The target was a putative pre-16S rRNA nuclease from Chloroflexota.

Target sequence: MRTLGLDVGNRRIGISISDGIGIIASPLGYITRTVQSEDVFAILREAAHHGVGHIIIGIPFLANGSIGEQARLVNKFRCELQAQTDLLISTWDERYSTIEAERLLREVGRKPSREKGKVDAAAAAVILQSYLDQQRS

Starting minibinder, 66 residues: DDDDDDAIYIIIMLFLLIKQLKTLIRFMRKADDDGDDDDRDERAEIIKFLRENMERMLKELIEALQ

All structures and effects described here were computed, and none was measured by experiment.

## Design 1: L16N+I46K+F49M+N53K

Binding-wise, the L16N+I46K+F49M+N53K variant was predicted to be severely impaired, and the starting design remained the baseline. Binder L16 had rested on target P27 and A125, and binder I46 on target I21 and I23. Binder F49 and N53 had also made contacts, but the variant could not be placed reliably. Polar or charged groups at hydrophobic contacts were a plausible cause, though no single substitution could be blamed.

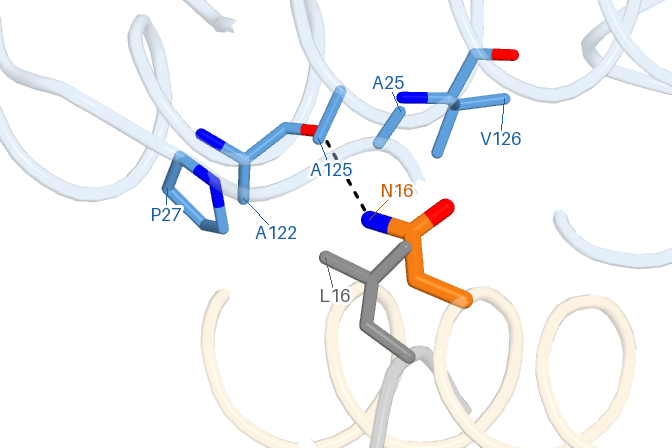
L16N near target P27 and A125, with the old side chain gray, the new one orange and target residues blue. These views use one predicted model apiece and draw its polar contacts as dashes; the discussion ignores those that don't recur across predictions.

## Design 2: I8V

I8V hardly moved predicted binding and was not kept. Valine touched target L105 and P112 just as isoleucine had, suggesting that a slightly smaller aliphatic side chain could do the same job.

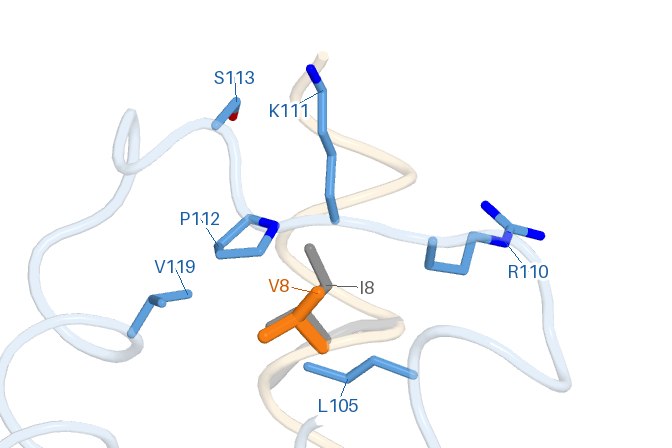
I8V beside target L105, P112 and V119.

## Design 3: Y9A

Y9A greatly weakened predicted binding and was dropped. The binder's tyrosine had lain against target K118, V119 and A122, whereas the alanine variant yielded no dependable complex. A methyl group probably covered too little of this patch to anchor the first helix.

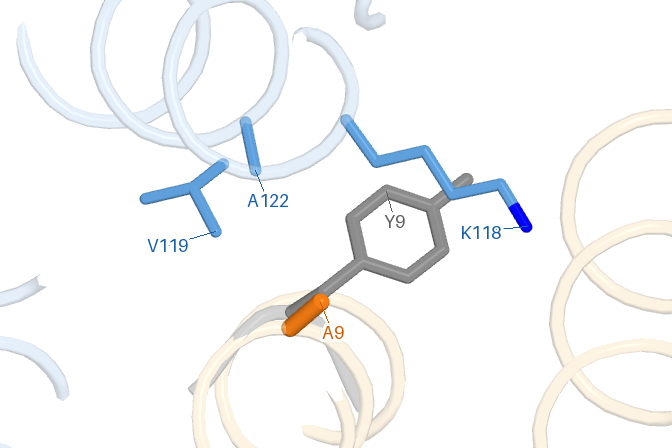
Y9A facing target K118, V119 and A122.

## Design 4: F27M

The modeled complex suggested that F27M did not appreciably change binding, so the baseline stood. Phenylalanine had packed against target I23, which methionine only grazed. A flexible hydrophobic side chain apparently sufficed here.

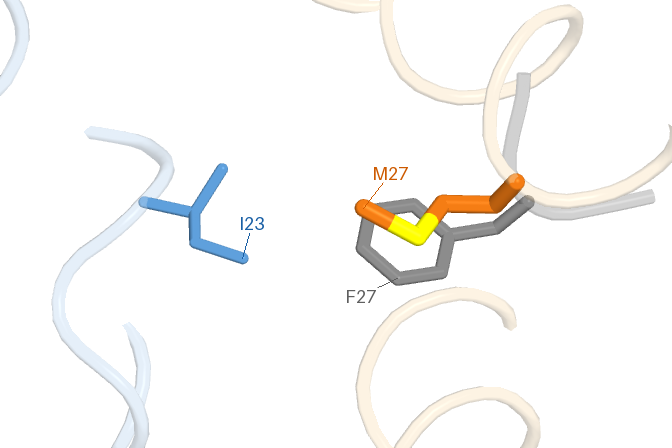
F27M next to target I23.

## Design 5: F49M

Variant F49M behaved as an improved binder in the prediction and became the baseline. On the binder's second helix, phenylalanine had contacted target S18, D19 and I24, while methionine reached target D19, I23 and I24. Its flexible chain may have fitted the adjacent isoleucines better.

Contacts along the first helix changed too. Binder M13, L16 and K19 gained target P27, Q129 and S130, respectively, while binder D5 lost some backbone hydrogen bonds and binder I8 left target P112.

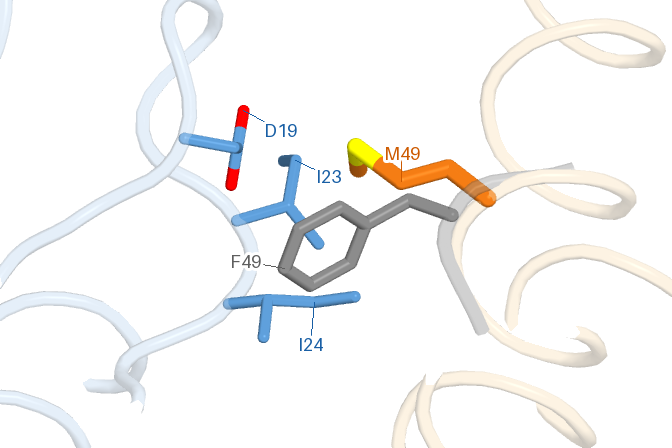
F49M among target D19, I23 and I24, with the old binder laid onto the new pose.

## Design 6: D2A

Benchmarked against the baseline, D2A ranked about equally for predicted binding and was set aside. Near the binder's N-terminus, aspartate had only brushed target K116, and alanine made no lasting contact. There seemed to be little to lose.

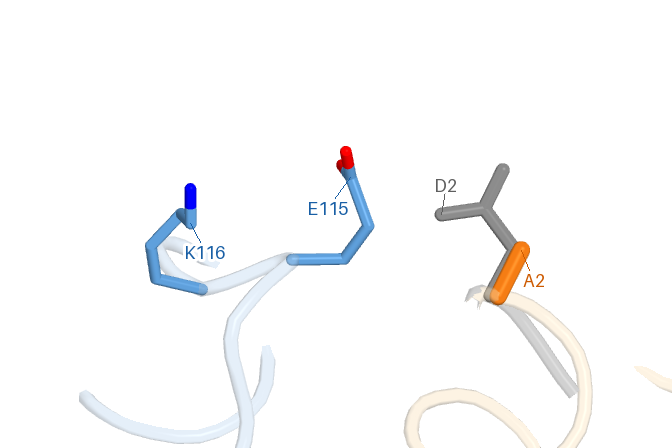
D2A near target E115 and K116.

## Design 7: I11F

The I11F variant was impaired in predicted binding and was discarded. Isoleucine had lightly touched target L104, L105 and V108, but phenylalanine found no steady partner. Distant packing also disappeared, including binder M49 against target I23, so the bulkier ring may have disturbed how the binder sat.

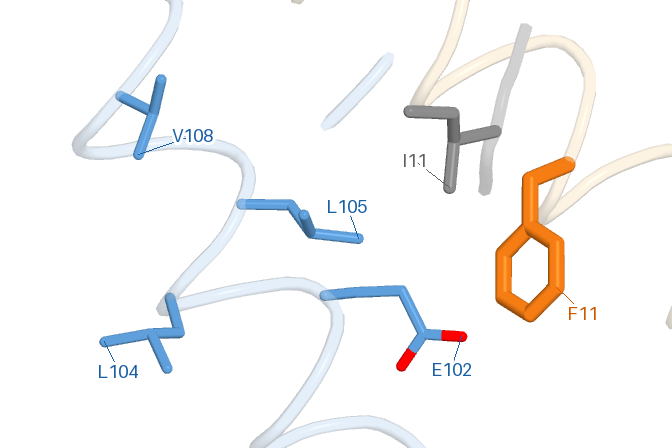
I11F near target E102, L104, L105 and V108.

## Design 8: N53S

N53S was worth a look, because it barely moved predicted binding. Serine kept the contact with target I24 but lost asparagine's hydrogen bond to target S26. That bond from the second helix therefore looked dispensable. The baseline retained N53.

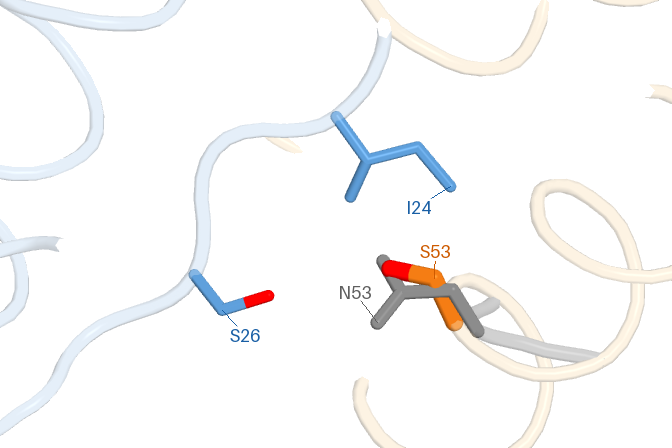
N53S beside target I24 and S26.

## Design 9: F15K

F15K strengthened predicted binding and joined F49M in the baseline. Phenylalanine had leaned on target V126. Lysine instead formed a salt bridge with target E102 and a hydrogen bond to the backbone of target T98. A long side chain ending in a positive charge probably suited this acidic spot better than a ring. Binder I11 and I12 also gained packing against target E102, although binder K19 lost its salt bridge to target D133.

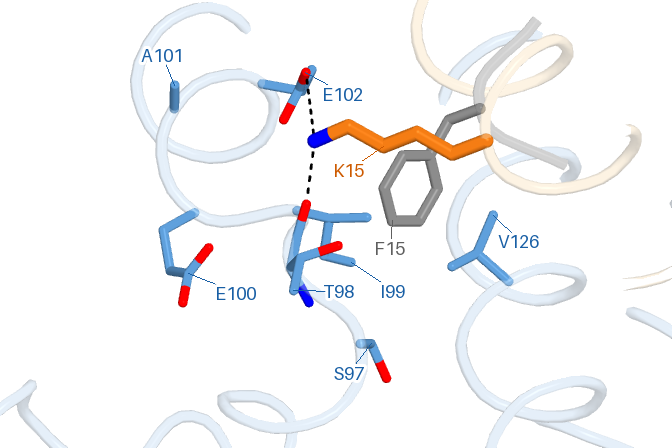
F15K with target T98, E102 and V126.

## Design 10: F27G

The modeled complex suggested that F27G loosened binding sharply, and it was rejected. Glycine lost the ring's contact with target I23, and binder I46 came away from target I21. Since methionine had been tolerated with only a glancing contact, the penalty may have reflected glycine's poor helix propensity as well as the missing side chain.

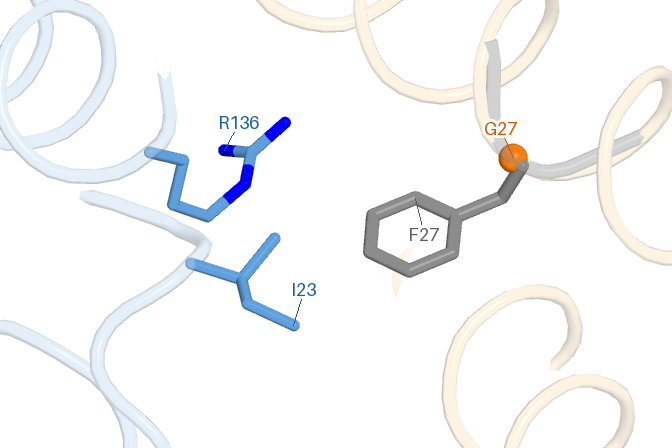
F27G near target I23 and R136.

## Design 11: D1S+Y9F+K19R+Q20S

Variant D1S+Y9F+K19R+Q20S behaved as a heavily compromised binder in the prediction and was not kept. Binder S1 skimmed target K111, where aspartate had made no steady contact, and binder F9 preserved the tyrosine's packing. K19R exchanged a hydrogen bond to target S130 for a salt bridge with target D133. Q20S retained a hydrogen bond to target Q129 but lost the one to the backbone of target A25. That loss was a reasonable suspect, though this design did not isolate it.

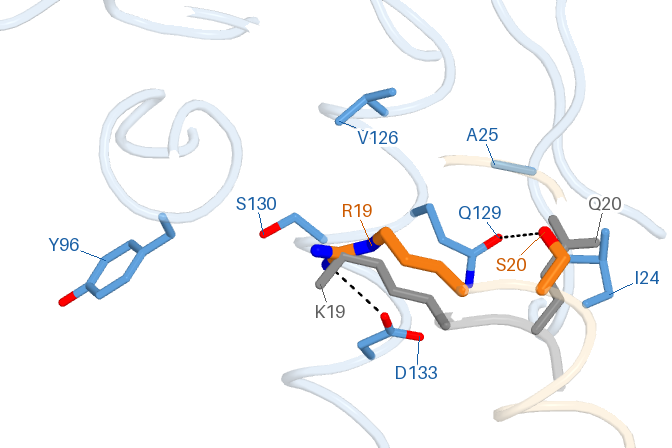
K19R and Q20S with target I24, A25, Q129, S130 and D133.

## Design 12: Q20N

Against the baseline, Q20N ranked far lower for predicted binding and was dropped. Glutamine had hydrogen-bonded to both the backbone of target A25 and target Q129, bridging a strand and a helix. Asparagine made neither bond and simply rested on target I24. It offered the same amide on a chain one methylene shorter, so reach appeared to matter, consistent with the serine in design 11.

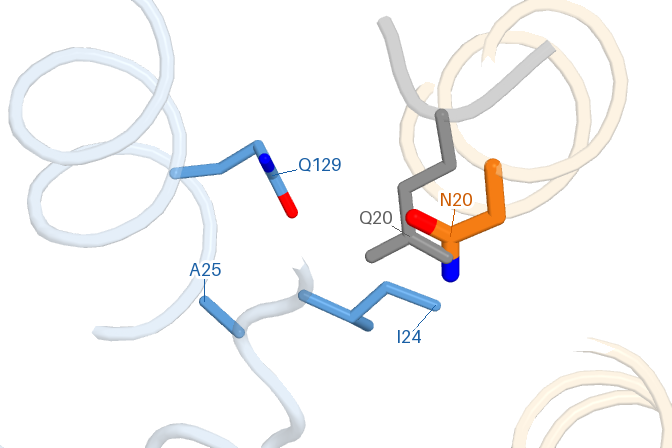
Q20N among target I24, A25 and Q129.

## Design 13: R26E

Binding-wise, the R26E variant was predicted to be essentially unchanged, and the baseline stood. Arginine had lacked a stable contact, whereas glutamate formed a salt bridge with target R136. The contacts did not explain why this favorable pairing brought no gain.

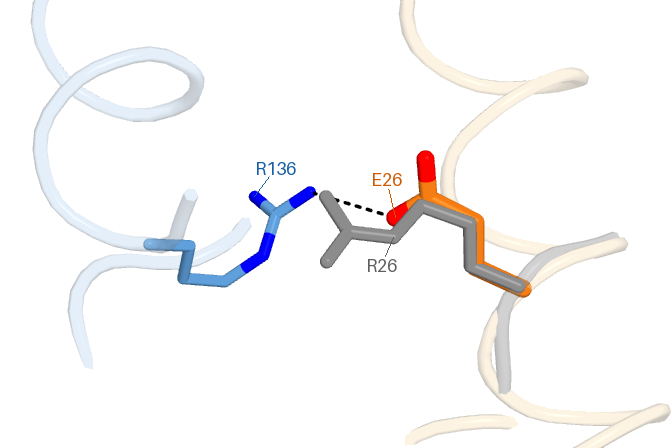
R26E opposite target R136.

## Design 14: L16I

L16I strongly impaired predicted binding and was discarded. Leucine, in the middle of the first helix, had contacted target A125, V126 and Q129. Isoleucine no longer reached Q129. Nearby, binder Q20 lost its packing against that same residue, and binder K19 lost its hydrogen bond to target S130. Branching closer to the backbone probably spoiled a close fit, despite similar size and hydrophobicity.

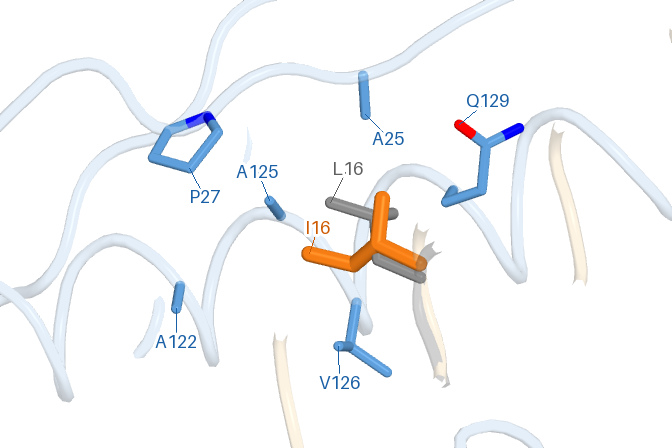
L16I against target A125, V126 and Q129.

## Design 15: Y9I+I12T+K19R+I46R

Y9I+I12T+K19R+I46R drastically weakened predicted binding and was rejected. No trustworthy arrangement of the complex emerged. The substitutions removed the binder's ring at position 9, put a hydroxyl where binder I12 had met target E102 and A122, and put a charge opposite target I21 and I23. They also replaced the lysine that had bonded to target S130. Lost hydrophobic packing was a likely cause, but the effects could not be separated.

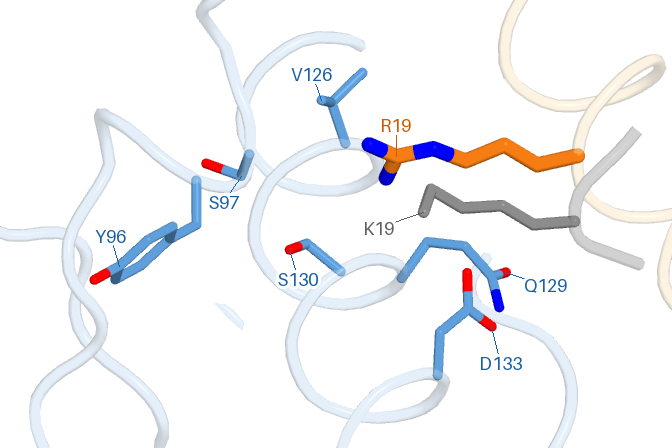
K19R near target Q129, S130 and D133.

## Design 16: D6K+I8L+K19Q+R26E

The modeled complex suggested that D6K+I8L+K19Q+R26E tightened binding, and all four substitutions entered the baseline. D6K gave up a salt bridge with target K118 for a faint contact with target E115. I8L kept target E102, L105 and V119 and added target R106. K19Q preserved the packing against target Q129 and the hydrogen bond to target S130, while R26E again paired with target R136. Binder D5 also gained a salt bridge with target K116.

The gain belonged to the set, since R26E alone had been neutral and the other substitutions had not been tried singly.

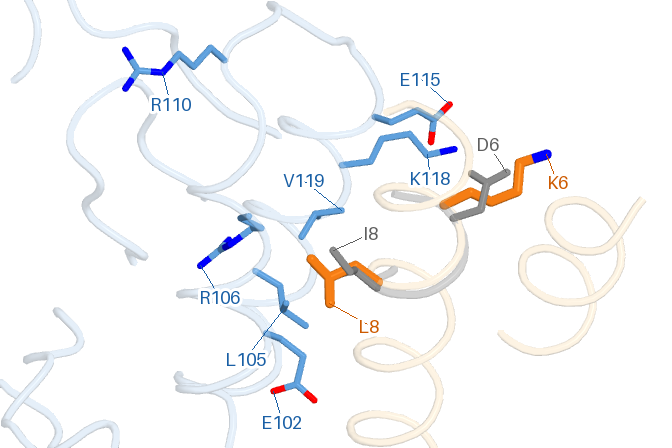
I8L and D6K with target E102, L105, R106, E115, K118 and V119.

## Design 17: Y9F

Variant Y9F was predicted to bind about as well as the baseline, which kept tyrosine. Both rings lay against target K118, V119 and A122. Together with the large loss for Y9A, this suggested that the ring mattered and the hydroxyl contributed little.

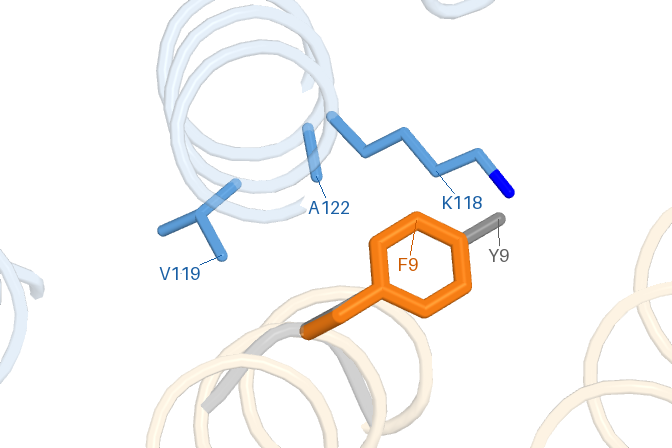
Y9F against target K118, V119 and A122.

## The final design

Design 16 was the best overall and ranked far above the start for predicted binding, with a confidently modeled interface. It carried D6K+I8L+F15K+K19Q+R26E+F49M.

Final sequence: DDDDDKALYIIIMLKLLIQQLKTLIEFMRKADDDGDDDDRDERAEIIKMLRENMERMLKELIEALQ

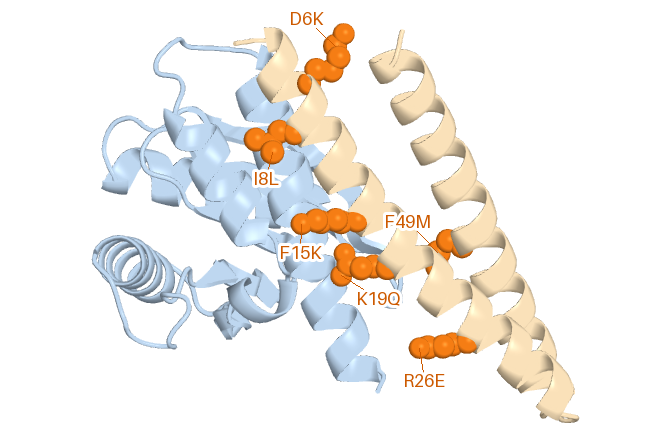
The final complex, with the target pale blue, the binder pale orange and side chains that differ from the start as orange spheres.

## What the target wanted from a binder

The predictions favored a closely fitted hydrophobic face on the binder's first helix. This meant an aromatic ring at position 9 against target K118, V119 and A122, and leucine at 16 against target A125, V126 and Q129, supported by aliphatic residues at 8, 11 and 12. Target I21, I23 and I24 formed another hydrophobic patch, covered by binder F27, I46, M49 and L50. Methionine was preferred to phenylalanine at 49, while either served at 27.

The favored polar residues on the binder were glutamine at 20, long enough to bridge target A25 and Q129, and lysine at 15, engaging target T98 and E102. Binder K6, L8, Q19 and E26 were favored as a group, and positions 2 and 53 tolerated the smaller residues tried.

The predictions argued against stripping binder position 9 to alanine, shortening 20, or placing isoleucine at 16, phenylalanine at 11 or glycine at 27. Positive charge at 46 also looked best avoided, although it was tested only alongside other substitutions.